The surface this nanobody covers is formed by several helices and their adjoining loops and strands, where small alanine and glycine residues lie among charged side chains. It belongs to a NifB/NifX family molybdenum-iron cluster-binding protein from Pseudomonadota.

Target sequence: MMSSPDAQQIHSLQLATGERLVAVATKGNVQIDQHFGHADDFKIYAVGSNGVRYIETRVVEHYCQGGYGDEDTWAIILRALADCSALFVARIGDGPRAKLTAAGIRPIDDYPFEAIEEAIAAWHQQVATA

Starting nanobody: QVQLQESGGGLVQAGGSLRLSCTTSGFTSDDYAVSWFRQAPGEEREFVGAINVETGTTDYADSVEGRFTISRDNAKNTFYLQMNSLKTEDTAVYYCARKDIGYDEEDDNYGKLVWGQGTQVTVSS

Co-folded model of the target and the binder:
Amino acid sequence: MMSSPDAQQIHSLQLATGERLVAVATKGNVQIDQHFGHADDFKIYAVGSNGVRYIETRVVEHYCQGGYGDEDTWAIILRALADCSALFVARIGDGPRAKLTAAGIRPIDDYPFEAIEEAIAAWHQQVATA
Amino acid sequence: QVQLQESGGGLVQAGGSLRLSCTTSGFTSDDYAVSWFRQAPGEEREFVGAINVETGTTDYADSVEGRFTISRDNAKNTFYLQMNSLKTEDTAVYYCARKDIGYDEEDDNYGKLVWGQGTQVTVSS
């Protein structure tokens, strides 16, 4: 009787007070190694005073298609990042930087090819002490 | 306790204009972004435009650029979407959303996208 899909539901986003979500453009869960325009997905992390933890991966499509940013792809990316405070990328152009900024998502390209959890922790510490 | 409330939707003929309002209450940050989205029946929610209040940075979907403008009330609690040269394909439920983006550990809404309930816009030919 108890084999319903609801019994397998995971409480996936239990954020502690002061935690926020950030997104990372990465092919693996190791380094911030993707350009914004070429990311196939974003890895979502929670960060707070108690550390950094991986949450989930959100699939998108490449923003840069045929040399231009694609409007349908921007809509997909925005939905994927809507609850994120920041996006860590290896590199990002001025157009998508402005789009993210307008939508309230900070583009962070200060940590290219650095270890993901260390970069997020370093960024969080700077923001918390500023 | 935070709240967004859209108003100003209605029926308008193609080529006409309409102004939507988004009134916010209960928020504590003065560093935030406001976005407008729309959704037609059976479709996914589509970005329309956004403004970052701190930086003044704006962005609009290509389909509305030059026709729609986001502006802010001097009282700072209301945002507008001015929609000009309306087309039948602009028919949708329009939503405003707000994200507080200034770091504040005690802001329960920091980093969260908070939605209004939506207002219907119908553009007839």

All structures and effects on binding here are computed, and none has been tested in the laboratory. Numbering is sequential along each chain and follows no antibody scheme. Each variant is compared with the parent, the best design so far.

## Binder K99→Y

Problem: What happens when K99→Y puts an aromatic ring in the binder's third binding loop, CDR3?

Solution: The substitution is predicted to destabilize the complex severely. The parent's lysine hydrogen-bonds to the backbone of target A82 and C84 and rests against target G104, whereas the variant cannot be placed reliably. Tyrosine probably cannot replace an ammonium group that serves several backbone oxygens at once. The parent stays.

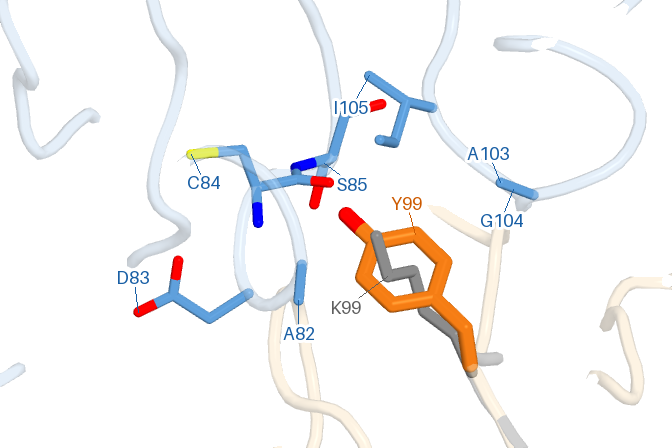
Binder K99→Y is overlaid on the parent's pose near target A82, C84 and G104, with the old side chain gray, the new one orange and target residues blue. Each close-up shows one of several predicted models, with close polar atoms joined by dashes; only those that persist from model to model count as bonds in the text.

## Binder D59→Y and K99→R

Problem: How does the charge-preserving K99→R fare alongside D59→Y in CDR2?

Solution: Strong destabilization is predicted, and the pair is dropped. Binder D59 forms a salt bridge with the target's own K99, which neutral tyrosine cannot do. Arginine's broad tip may also fit poorly against target A82 and C84. With no dependable model of the variant, either substitution could be responsible.

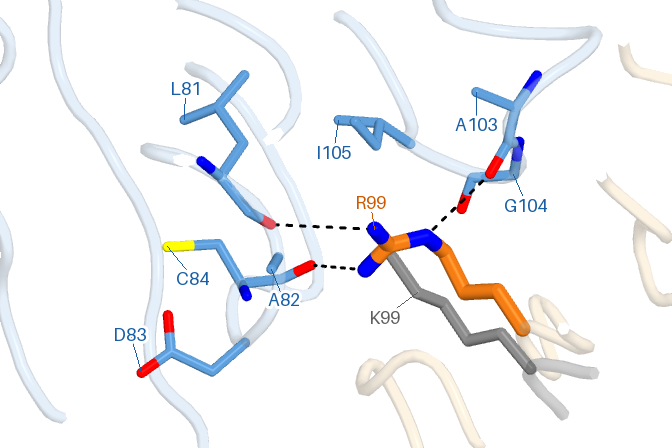
Binder K99→R is shown with target A82, C84 and G104.

## Binder D59→L and G111→D

Problem: Suppose D59→L removes a negative charge from CDR2 while G111→D adds one to CDR3. What follows?

Solution: The complex is predicted to be far less stable, so the parent remains. No convincing pose emerges, but leucine cannot keep the salt bridge to target K99. Binder G111 grazes target D83 and S85, where an aspartate might meet both crowding and repulsion.

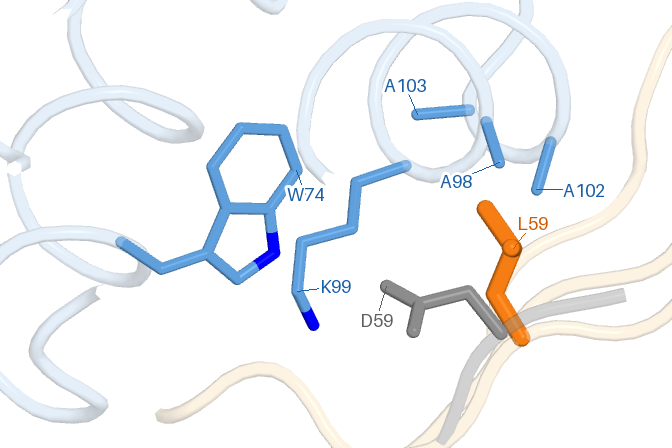
Binder D59→L is laid onto the parent's pose beside target W74, K99 and A102.

## Binder T55→A and D107→N

Problem: What comes of shortening a CDR2 side chain with T55→A and neutralizing one in CDR3 with D107→N?

Solution: Together they are predicted to stabilize the complex, and both enter the parent. Alanine, like threonine, only brushes target T101. Binder D107 has no lasting contact, while N107 makes a backbone hydrogen bond with target R20. The loop may settle more favorably, though neither substitution is tested alone.

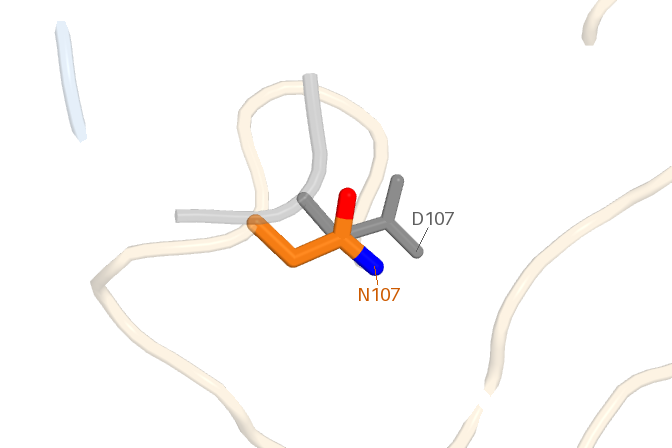
Binder D107→N is shown with no target residue near enough to be drawn.

## Binder A50→K and D108→L

Problem: How does the complex respond to A50→K in CDR2 with D108→L in CDR3?

Solution: The prediction is a large loss of stability, and neither is kept. Binder A50 sits against target A102, while binder D108 just reaches target R20. The variant's placement is uncertain, but a long, charged lysine plausibly fits badly where two alanines meet. Losing an acid near the arginine may also matter.

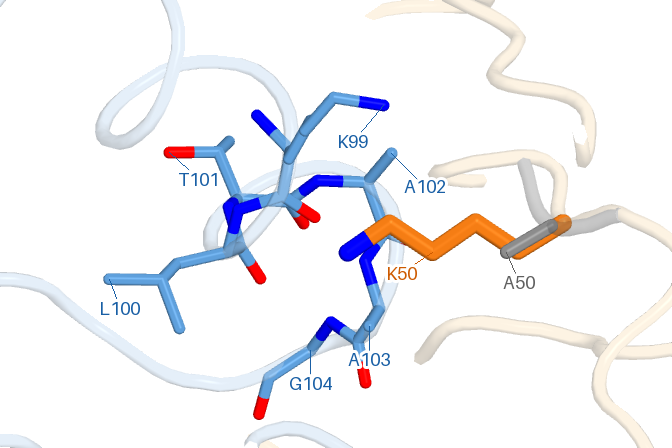
Binder A50→K is superimposed on the parent's pose near target A102 and A103.

## Binder Y110→F and G111→K

Problem: In CDR3, Y110→F removes a hydroxyl and G111→K adds a positive charge. What is the effect?

Solution: This pair is predicted to destabilize the complex greatly and is set aside. In the parent, binder Y110 lies against target R20 and shares a backbone hydrogen bond with it, while binder G111 skims target R20, D83 and S85. Lysine could crowd this spot or repel the arginine, but there is no trustworthy pose to check.

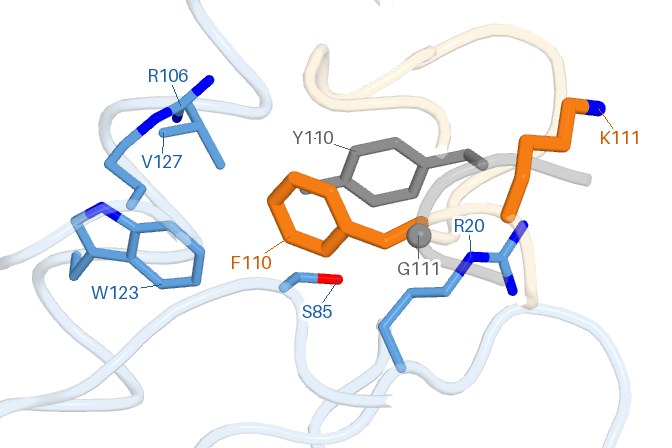
Binder Y110→F and G111→K are overlaid on the parent's pose near target R20, S85 and R106.

## Binder G111→H

Problem: What does G111→H do on its own?

Solution: It is predicted to destabilize the complex sharply, so glycine stays. The parent's light contacts with target R20, D83 and S85 give way to an unresolved arrangement. Variants with aspartate, lysine and histidine here all fare badly, suggesting that the loop needs glycine's small size or backbone freedom.

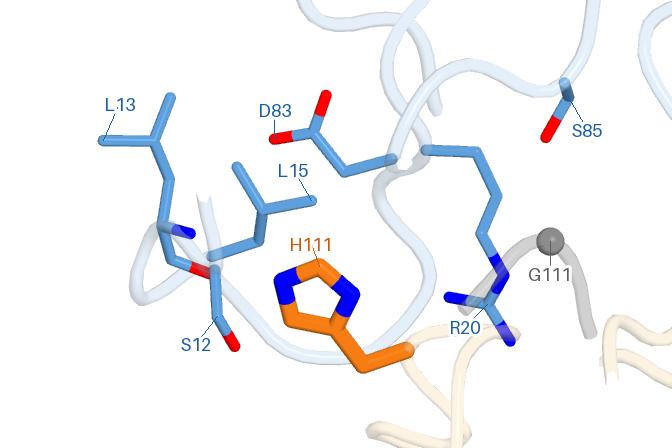
Binder G111→H is set on the parent's pose among target R20, D83 and S85.

## Binder T57→I

Problem: T57→I trades a polar, branched CDR2 residue for a nonpolar one. Which way does stability move?

Solution: Isoleucine is predicted to stabilize the complex and is carried forward. Threonine touches target A98 and A102, whereas isoleucine lies against target T101 and A102. Its larger hydrocarbon surface probably suits the methyl groups on this helix. Elsewhere, binder K112 gains contact with target R20.

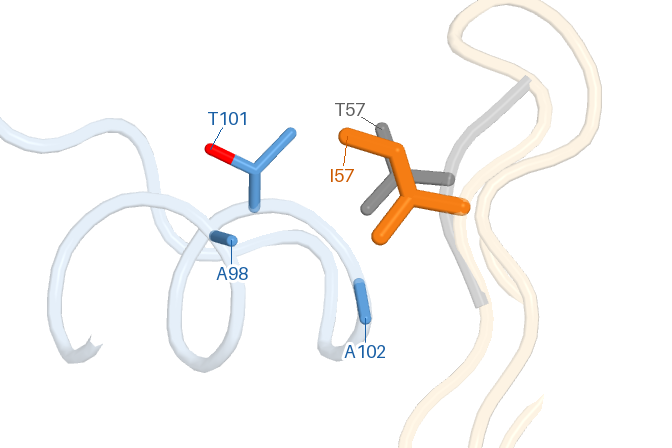
Binder T57→I is shown beside target A98, T101 and A102.

## Binder A33→V and L113→F

Problem: What if two nonpolar residues grow, through A33→V in CDR1 and L113→F in CDR3?

Solution: The combination is predicted to destabilize the complex, leaving the parent in place. Valine presses on target A103 and G104, which alanine only grazes, but phenylalanine loses most of leucine's contact with target A82. Packing also disappears between binder E44 and target R79, and between binder D59 and target K99. The added bulk may shift the whole binder.

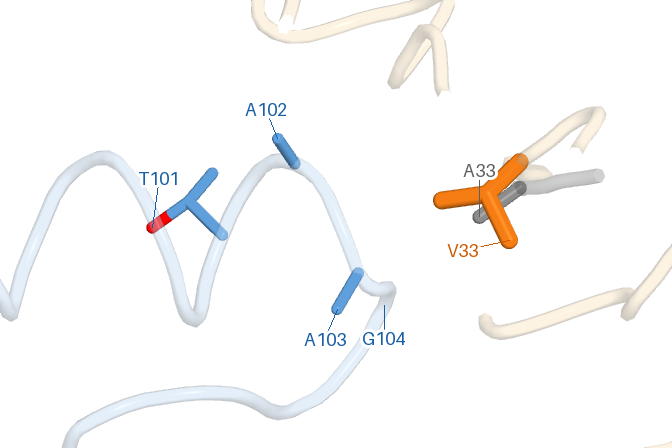
Binder A33→V is shown near target A102, A103 and G104.

## Binder I101→L and D108→P

Problem: How do I101→L and D108→P, both in CDR3, compare with the parent?

Solution: Predicted stability is essentially unchanged, and the parent is retained. Leucine meets target G104 as isoleucine does. Proline gives up the backbone hydrogen bond between binder D108 and target R20, and binder K112 leaves that like-charged arginine. Binder R45 gains a backbone hydrogen bond with target R79, so gains and losses may cancel.

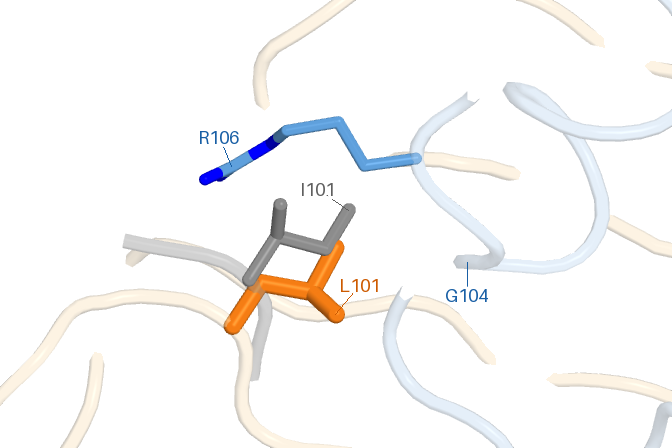
Binder I101→L is shown with target G104 and R106.

## Binder Y103→F and L113→I

Problem: What results from two conservative CDR3 substitutions, Y103→F and L113→I?

Solution: Destabilization is predicted, and neither is adopted. Phenylalanine keeps tyrosine's contacts with target V127 and A128 and adds target H124, while isoleucine still meets target A82. Binder K112 loses its packing against target R20, but that also happens in the previous variant without a net cost. The contacts do not explain this result.

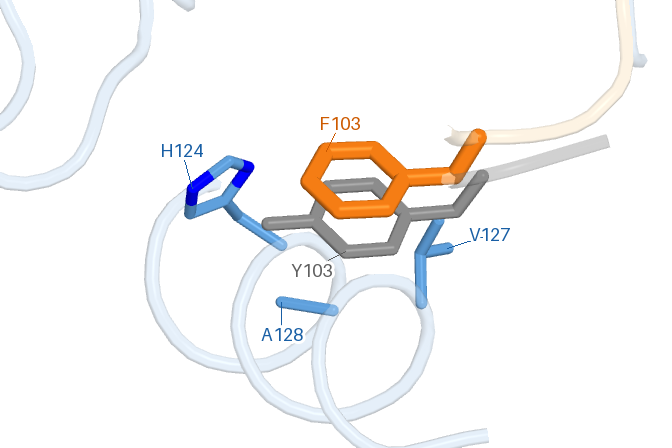
Binder Y103→F is shown beside target H124, V127 and A128.

## Binder K99→V

Problem: How does a compact, nonpolar side chain behave in CDR3 with K99→V?

Solution: Valine is predicted to destabilize the complex profoundly, and lysine remains. The parent's lysine hydrogen-bonds to the backbone of target A82, C84 and G104, while the variant finds no reliable pose. Valine's side chain cannot donate hydrogen bonds. Since a small replacement fares badly too, lysine's reach and compact charged tip are probably what count.

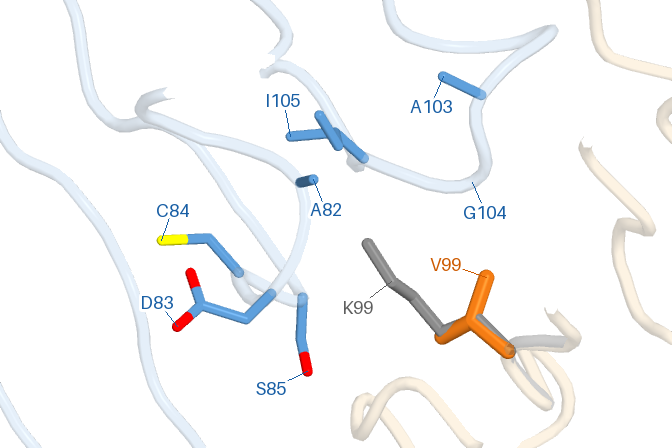
Binder K99→V is laid onto the parent's pose near target A82, C84 and G104.

## Binder N52→Q and K99→Y

Problem: What happens when K99→Y is paired with N52→Q in CDR2?

Solution: A much less stable complex is predicted, so the parent stands. Binder N52 hydrogen-bonds to the backbone of target T101 and nestles against target T101 and A102. The longer glutamine might overshoot, but the variant's pose is uncertain. K99→Y is very damaging alone, so glutamine's own effect cannot be read.

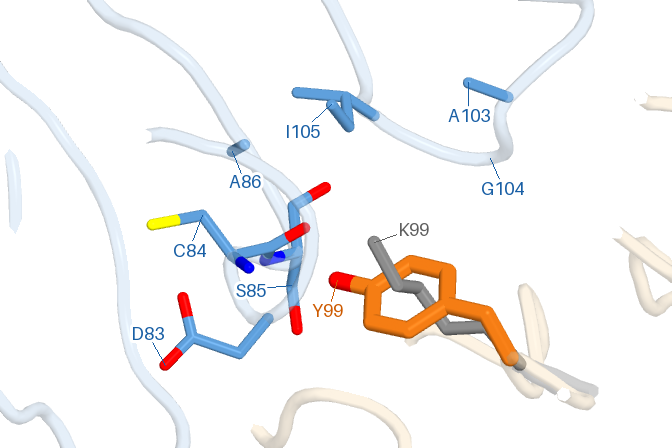
Binder K99→Y is overlaid on the parent's pose beside target D83, C84 and G104.

## Binder A33→G and G102→L

Problem: A33→G gives CDR1 a glycine, and G102→L takes one from CDR3. What is the net result?

Solution: The exchange is predicted to destabilize the complex heavily and is discarded. Binder A33 lightly touches target A102, A103 and G104, binder G102 has no persistent contact, and the variant has no well-defined placement. These contacts explain little, though leucine may prevent a bend that CDR3 needs.

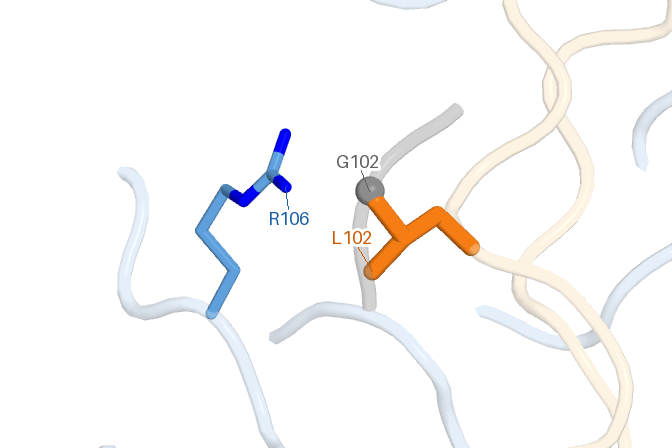
Binder G102→L is superimposed on the parent's pose near target R106.

## Binder D108→P and Y110→D

Problem: What if a negative charge moves along CDR3, through D108→P and Y110→D?

Solution: These substitutions are predicted to stabilize the complex, and both are kept. Both positions lose their backbone hydrogen bonds with target R20, and proline makes no steady contact. Binder D110, however, lies against that arginine and forms a salt bridge with it, while the like-charged binder K112 moves away.

Binder Y103 also gains contact with target R20 and W123, and binder A33 with target A103. The salt bridge is a plausible source of the gain, since the earlier variant with D108→P changes little, but proline may help shape the loop.

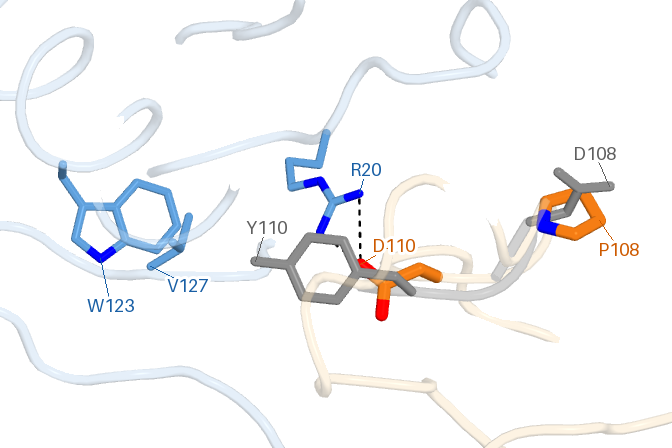
Binder Y110→D and D108→P are shown with target R20, W123 and V127.

## What the target asks of a binder

The best design carries T55→A, T57→I, D107→N, D108→P and Y110→D. Its interface is modeled with confidence, and its complex is predicted to be far more stable than the starting one.

Final nanobody: QVQLQESGGGLVQAGGSLRLSCTTSGFTSDDYAVSWFRQAPGEEREFVGAINVEAGITDYADSVEGRFTISRDNAKNTFYLQMNSLKTEDTAVYYCARKDIGYDEENPNDGKLVWGQGTQVTVSS

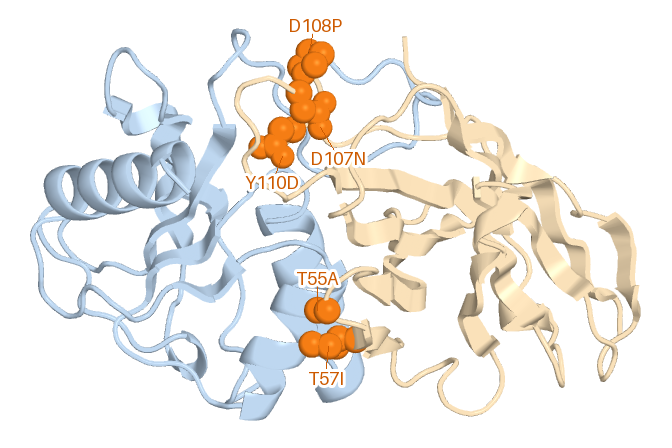
The final complex is shown with the target pale blue, the binder pale orange and side chains that differ from the start as orange spheres.

The predictions favor lysine at binder position 99, donating hydrogen bonds to the backbone of target A82, C84 and G104. Along target T101 to A103, they favor a close fit from the binder's small A33 and A50, hydrogen-bonding N52 and nonpolar I57. Binder F47, I101 and L113 cover target L78, G104 and A82, respectively, and the ring of binder Y103 lies along the helix bearing target W123 to A128.

Around this core, the favored design pairs acids with bases: binder E44 with target R79, binder D59 with target K99, and binder D110 with target R20.

The predictions argue most directly against replacing binder K99 or G111. More tentatively, because these substitutions come in pairs, they discourage removing the acid at binder position 59 or adding bulk at binder positions 33, 50, 102 and 113.